The target is the spore germination protein GerPD from Sporosarcina, possibly a single domain of it.

Target sequence: MSNTTRPGRNDAPICELLMNLPPLTALTEVVVDGIPFAVTSFININSDTNLAYFLSTVGTTLIVDCDSLSQVSF

The starting design is an 85-residue minibinder: SDSLKEVLKKVEKLLDIIDDVDEDDIEELKKAVKEIAKNPAFKKMMNAILGNGDGDIEIIFGGKITKKQLKNFLSSMKENLENFL

Computed backbone of the complex, before any changes:
Amino acid sequence: MSNTTRPGRNDAPICELLMNLPPLTALTEVVVDGIPFAVTSFININSDTNLAYFLSTVGTTLIVDCDSLSQVSF
Amino acid sequence: SDSLKEVLKKVEKLLDIIDDVDEDDIEELKKAVKEIAKNPAFKKMMNAILGNGDGDIEIIFGGKITKKQLKNFLSSMKENLENFL
């Protein structure tokens, strides 16, 4: 969906993307404040807290505030 | 289980004061939340909920996090703790 009006925040589109992304979707990387983290999948996101959960390549569960995500790579 | 009750009490204490925390003190609040999440009983609970076995848990708060978001996170932690206990 193309949106020519930008009512959101700098990183708000990533939160919206994750809220529409199927759980367990394969990913390769997420970037938080310019720091990359290698991941294997998106677990889910809680829209009440704006917390996103990812599985890292080393088996760690990452809990990330989605507003601080600047990039999600598939 | 006693360790989870300790975590719950710490979360409740932070929730009681969070509205009075100045934005200048948000870094201290972030540290306090991360310290709670390092508790081994909290990690075991989250792994059980997420189905991750005994994997580690890492909380990554970015520079754009707000006091409201930290309050929402603490409220979510309290709910999880209460349901698990």
């Amino acid at each position: 969906m193309s949106n020519t009006t930008r009512p959101g925040r700098n990183d708000a589109p990533i939160c919206e993307l994750l809220m529409n992304l199927p759980p367990l979707t394969a990913l390769t990387e997420v970037v938080v404040d310019g720091i990359p983290f290698a991941v294997t999948s998106f677990i889910n996101i809680n829209s009440d807290t704006n917390l996103a959960y990812f599985l890292s390549t080393v088996g760690t569960t990452l809990i990330v505030d989605c507003d601080s995500l600047s990039q999600v790579s598939f | 289980s006693d360790s989870l009750k300790e975590v719950l009490k710490k979360v409740e204490k932070l929730l009681d004061i969070i509205d009075d925390v100045d934005e200048d003190d948000i870094e201290e609040l972030k540290k306090a939340v991360k310290e709670i999440a390092k508790n081994p009983a909290f990690k075991k609970m989250m792994n059980a909920i997420l189905g991750n076995g005994d994997g580690d848990i890492e909380i990554i708060f970015g520079g754009k996090i707000t006091k409201k978001q930290l309050k929402n996170f603490l409220s979510s932690m309290k709910e999880n703790l209460e349901n698990f206990l």

The site centres on the target strand from Gly59 to Asp65, which pairs with a binder strand. Nearby on the target are a hydrophobic patch (Val32, Phe37, Leu62, Val64), several aspartates (Asp33, Asp65, Asp67) and a surface including Thr49, Leu51 and Tyr53. All structures and binding effects here are computed, and only experiments could confirm them. Every substitution is made in the binder.

## Mutant 1

Changing glutamate 58 to glutamine and glycine 62 to alanine greatly reduces predicted binding. In the starting design, Glu58 makes backbone hydrogen bonds with target Thr61 and Ile63, and the Gly62 backbone bonds to target Asp65. The mutant has no reliable pose, and neither substitution can be singled out.

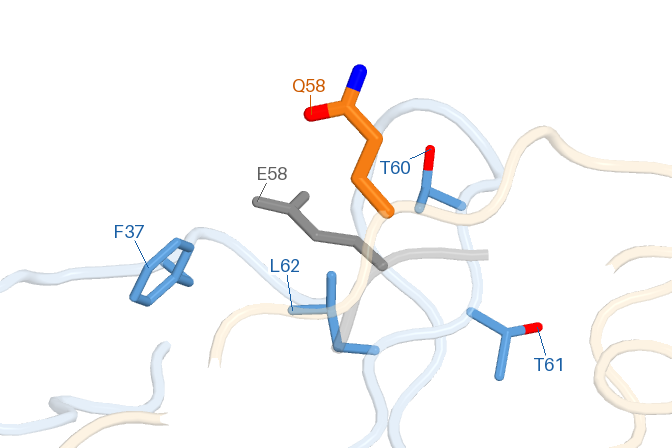
Glutamate 58 to glutamine, overlaid on the earlier pose near target Phe37, Thr61 and Leu62, with the old side chain gray, the new one orange and target residues blue. Dashes in these pictures mark polar contacts in a single prediction; the discussion ignores those that don't recur across predictions.

## Mutant 2

With phenylalanine 73 to isoleucine, the design is predicted to bind more tightly. Both side chains, on the binder's fourth helix, rest against target Leu51, while binder Gln69 takes over from Ile65 in packing against target Asp65. The smaller, branched side chain may let the helix settle more comfortably. This becomes the best design so far.

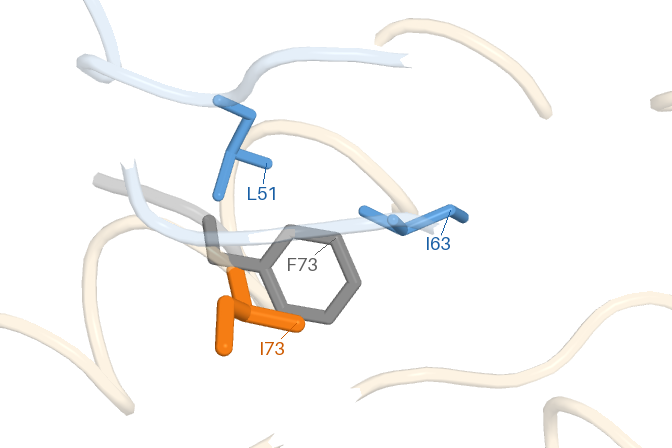
Phenylalanine 73 to isoleucine beside target Leu51 and Ile63.

## Mutant 3

Asparagine 72 to aspartate scores below the best design so far. The neutral amide only grazes target Thr49 and Leu51, whereas the carboxylate lies close to target Asp65. Repulsion between like charges is the likely cost, and Asn72 stays.

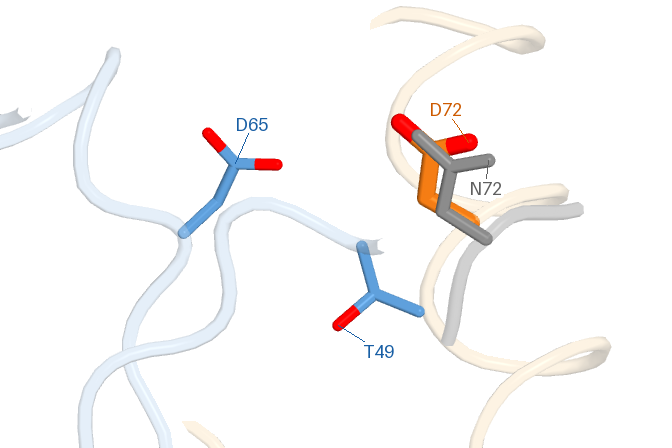
Asparagine 72 to aspartate with target Thr49 and Asp65.

## Mutant 4

Isoleucine 60 to glutamate is predicted to bind far more weakly. Ile60, just past the binder strand, nestles among target Val32, Phe37, Leu62 and Val64. With glutamate the pose shifts: the side chain leaves both valines and hydrogen-bonds to target Thr60, and binder Asn52 and Asp56 lose their bonds to target Thr61. The hydrophobic patch probably cannot accommodate a charge.

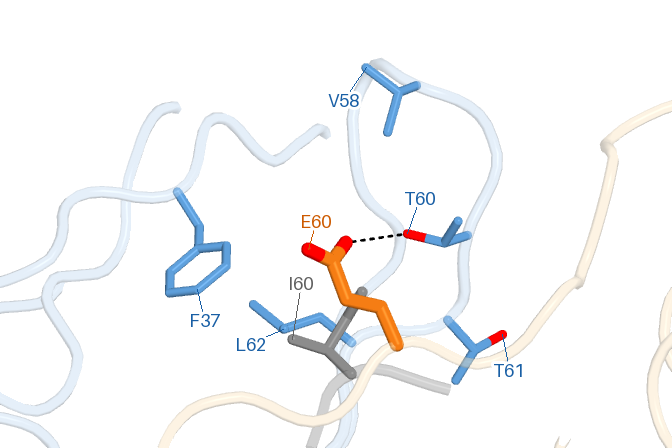
Isoleucine 60 to glutamate, with the old binder overlaid on the new pose, near target Phe37, Thr60 and Leu62.

## Mutant 5

For glycine 62 to tryptophan, predicted binding falls sharply. The glycine sits in a loop, just brushing target Val32, Asp33 and Ser68. No dependable pose emerges with tryptophan, suggesting that its large ring system does not fit there.

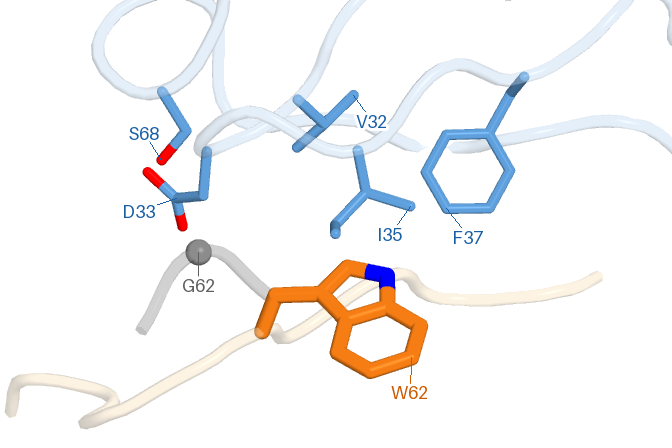
Glycine 62 to tryptophan among target Val32, Asp33, Phe37 and Ser68.

## Mutant 6

Isoleucine 57 to glutamate scores far below the best design so far. The isoleucine lies against target Thr61 and Ile63, covering one face of the paired strands. The mutant's placement is uncertain, plausibly because a carboxylate is costly to bury against that largely nonpolar surface.

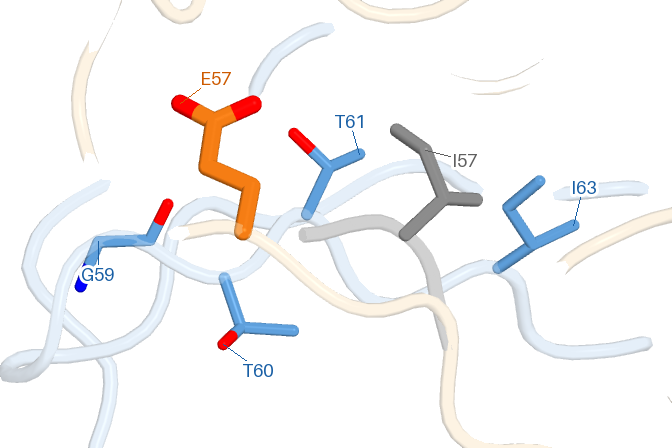
Isoleucine 57 to glutamate, overlaid on the earlier pose near target Thr61 and Ile63.

## Mutant 7

This mutant combines methionine 46 to arginine, leucine 50 to isoleucine, isoleucine 60 to leucine and asparagine 72 to arginine. Predicted binding is greatly reduced. Beforehand, Leu50 meets target Ile43 and Tyr53, Ile60 fills the hydrophobic patch, and Met46 and Asn72 make only glancing contact. With no trustworthy pose, the loss cannot be traced to any one change.

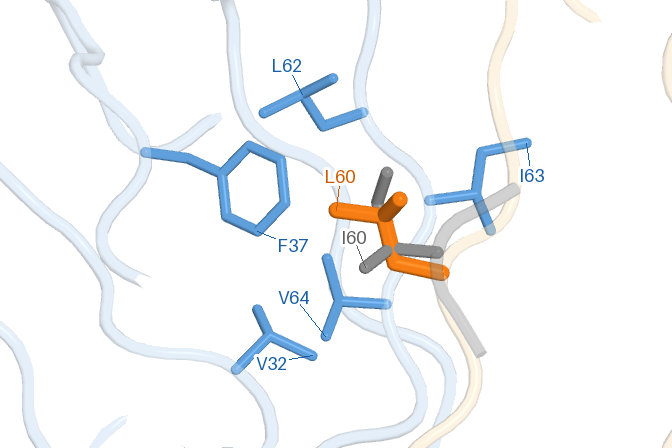
Isoleucine 60 to leucine beside target Val32, Phe37, Leu62 and Val64.

## Mutant 8

Together, isoleucine 57 to leucine, isoleucine 59 to tyrosine, glycine 63 to asparagine and lysine 64 to asparagine are predicted to weaken binding severely. Both isoleucines had packed against target Ile63, and the Gly63 backbone had bonded to target Asp33. The mutant cannot be placed with confidence. Tyrosine might crowd the paired strands, but its effect is not isolated.

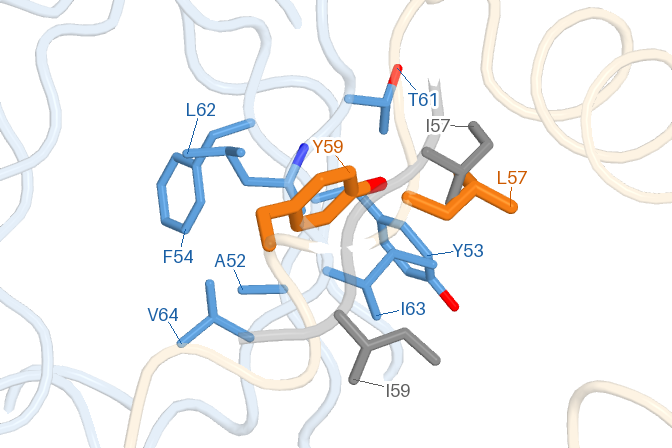
Isoleucine 59 to tyrosine and isoleucine 57 to leucine, overlaid on the earlier pose near target Tyr53, Thr61 and Ile63.

## Mutant 9

With glutamine 69 to methionine and serine 76 to aspartate, predicted binding is greatly improved. Ser76 merely rested on target Thr49, but Asp76 hydrogen-bonds to target Asn46, Thr49 and Tyr53 and also packs against Leu51. Met69 has less contact with target Asp65 than glutamine had. Elsewhere, binder Met46 settles against target Tyr53, and binder Glu79 bonds to target Asn46, though close to the like-charged Asp48.

A carboxylate surrounded by hydrogen-bond donors is the likelier source of the gain, although the substitutions are not tested separately. Both carry forward.

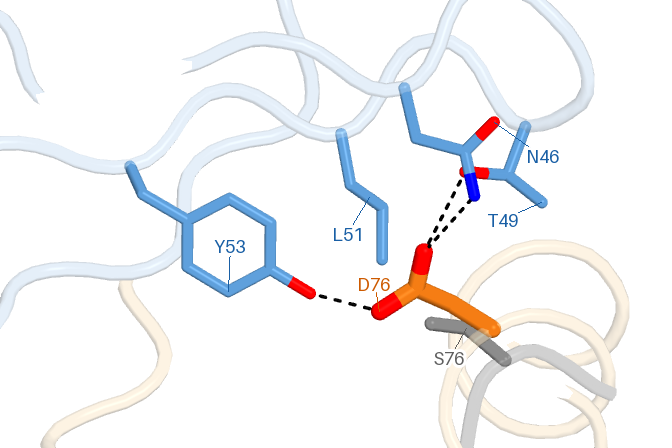
Serine 76 to aspartate among target Asn46, Thr49, Leu51 and Tyr53.

## Mutant 10

Leucine 50 to tyrosine is predicted to bind more weakly. Either side chain reaches from the binder's third helix to target Ile43 and Tyr53, so the contacts do not explain the drop. Leucine stays.

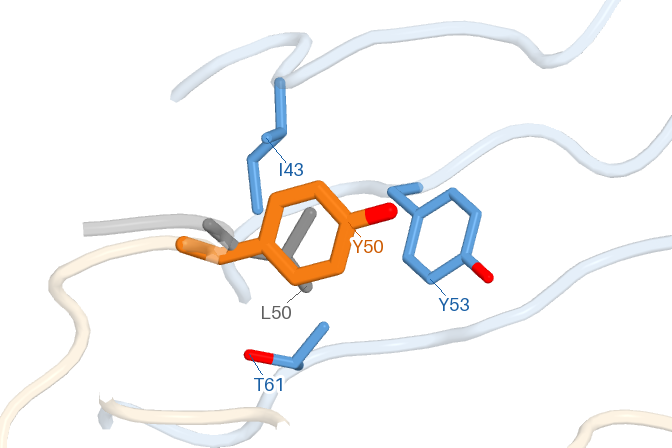
Leucine 50 to tyrosine near target Ile43, Tyr53 and Thr61.

## Mutant 11

Alanine 32 to glutamate, glycine 62 to proline, glycine 63 to lysine and methionine 69 to lysine together score above the best design so far. Lys69 forms salt bridges with target Asp65 and Asp67, which an uncharged methionine cannot do. Pro62 packs against target Asp65 and Ser68 and may stiffen the loop. Lys63 keeps the backbone bond to target Asp33 and adds packing there, while position 32 makes no lasting contact either way. Positive charge seems to suit this acidic region, but no single change can take the credit. All four are kept.

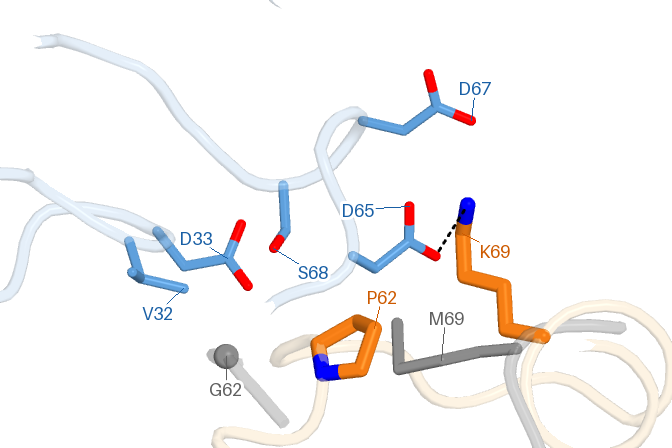
Methionine 69 to lysine and glycine 62 to proline with target Asp33, Asp65, Asp67 and Ser68.

## Mutant 12

Isoleucine 59 to valine, lysine 63 to glycine, lysine 69 to glutamine and glutamate 79 to glutamine leave predicted binding essentially unchanged. Val59 still touches target Ile63, and Gly63 keeps the backbone bond to target Asp33. Gln69 trades the salt bridges for a hydrogen bond to target Ser68, and Gln79 holds target Asn46 without placing a charge near Asp48. Either the effects offset one another or the lysines matter less than their contacts suggest. The mutant is not adopted.

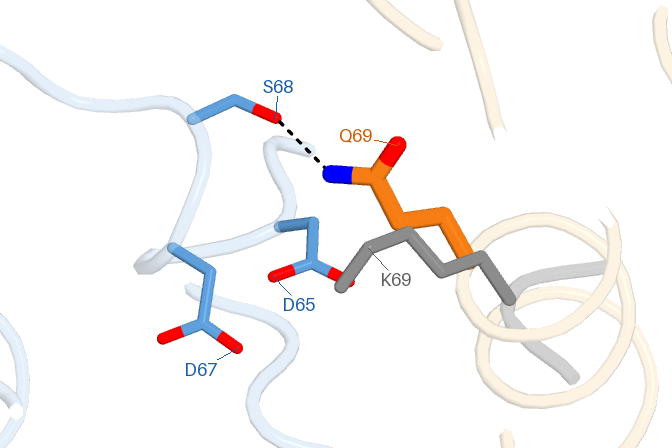
Lysine 69 to glutamine beside target Asp65, Asp67 and Ser68.

## Mutant 13

When isoleucine 60 to tyrosine is paired with isoleucine 73 to methionine, the design is predicted to bind much more weakly. Tyr60 gains a hydrogen bond to target Asp33 but loses the packing against Leu62 and Val64. Met73, like isoleucine, rests on target Leu51. A poorer fit in the hydrophobic patch is the more likely cause, though methionine may contribute.

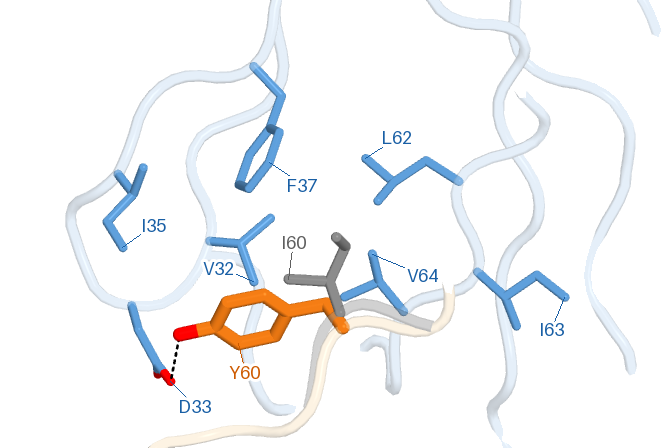
Isoleucine 60 to tyrosine among target Val32, Asp33, Phe37, Leu62 and Val64.

## Mutant 14

Isoleucine 49 to leucine with glutamate 79 to glutamine scores level with the best design so far. Neither residue at binder position 49 consistently reaches the target. Gln79 again keeps the bond to target Asn46 and removes the like charge near Asp48, suggesting that this repulsion costs little. Neither change is kept.

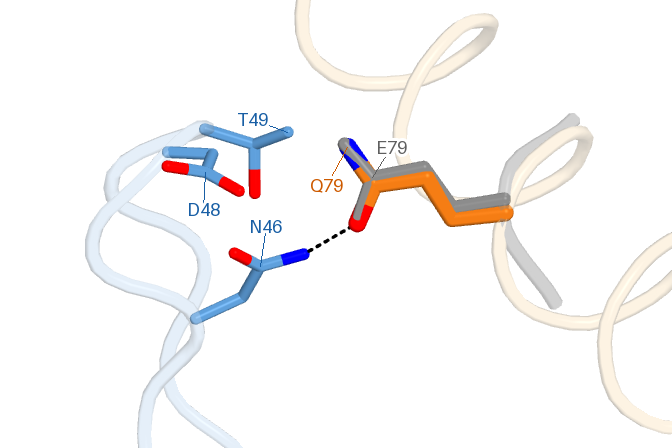
Glutamate 79 to glutamine near target Asn46, Asp48 and Thr49.

## Mutant 15

After aspartate 24 to serine and isoleucine 57 to valine, predicted binding is about the same. Binder position 24 has no stable contact before or after. Val57 gives up target Thr61 but still packs against Ile63, so a smaller hydrophobic side chain appears sufficient where glutamate was not. The best design so far stands.

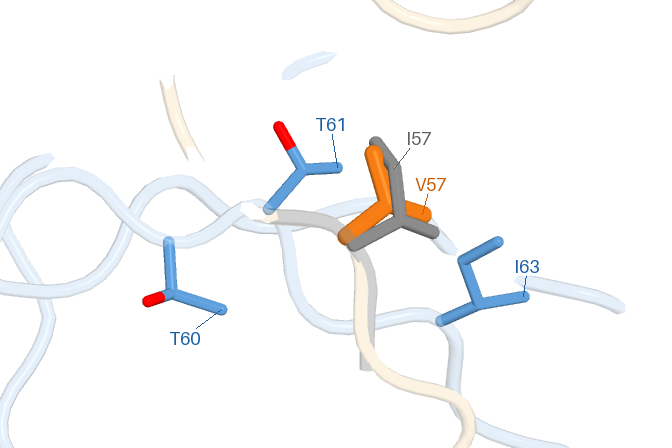
Isoleucine 57 to valine beside target Thr61 and Ile63.

## Mutant 16

Here the substitutions are aspartate 56 to glutamate, isoleucine 59 to lysine, proline 62 to alanine and asparagine 80 to leucine. Predicted binding drops steeply. Previously, Asp56 paired through its backbone with target Thr61, Ile59 and Pro62 packed against the target, and Asn80 skimmed target Tyr53. No convincing pose remains. Lysine against target Ile63 is one suspect, and Ala62, also present in mutant 1, is another.

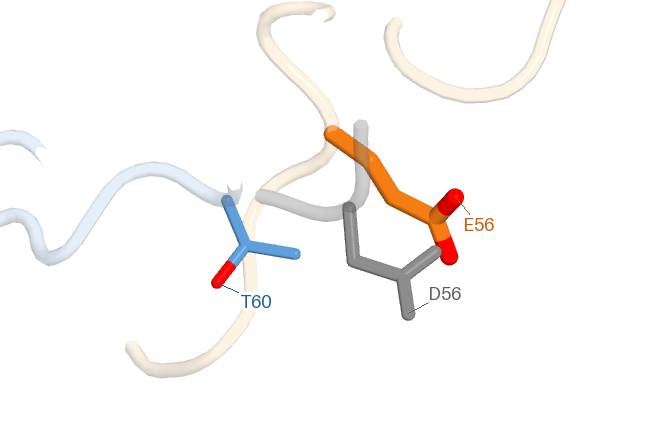
Aspartate 56 to glutamate near target Thr60.

## Mutant 17

Asparagine 52 to leucine and glutamate 79 to glutamine make no clear difference to predicted binding. Leu52 gives up the hydrogen bond to target Thr61 and only lightly touches Thr61 and Ile43, while Gln79 behaves as before. The lost bond therefore looks dispensable. The mutant is not carried forward.

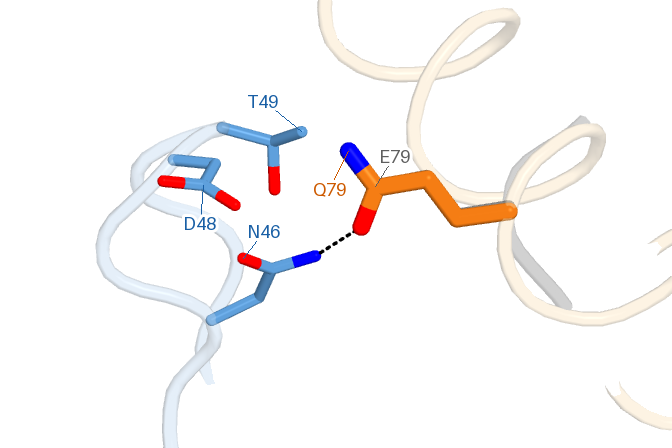
Glutamate 79 to glutamine with target Asn46, Asp48 and Thr49.

## What the target wants

The best design overall is mutant 11, which is predicted to bind far more tightly than the start. Its confidently modelled complex carries the substitutions Glu32, Pro62, Lys63, Lys69, Ile73 and Asp76.

Final sequence: SDSLKEVLKKVEKLLDIIDDVDEDDIEELKKEVKEIAKNPAFKKMMNAILGNGDGDIEIIFPKKITKKKLKNILSDMKENLENFL

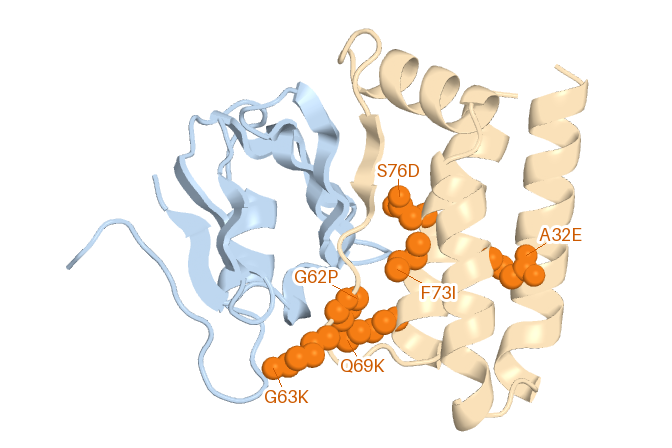
The final complex, with the target pale blue, the binder pale orange and side chains that differ from the start as orange spheres.

The predictions favor a binder strand whose backbone pairs with target Thr61 and Ile63, with isoleucine or valine at binder positions 57 and 59 and isoleucine at 60 filling the hydrophobic patch. Proline suits binder position 62, and leucine is preferred to tyrosine at 50. On the fourth helix, they favor isoleucine at 73 against target Leu51 and aspartate at 76 among target Asn46, Thr49 and Tyr53. Lysines at binder positions 63 and 69 complement the target's aspartates but appear replaceable, as do binder Asn52 and Glu79.

They argue against a negative charge at binder positions 57, 60 or 72, tryptophan at 62 and probably tyrosine at 60. In these models, a new hydrogen bond does not make up for disturbing the hydrophobic patch.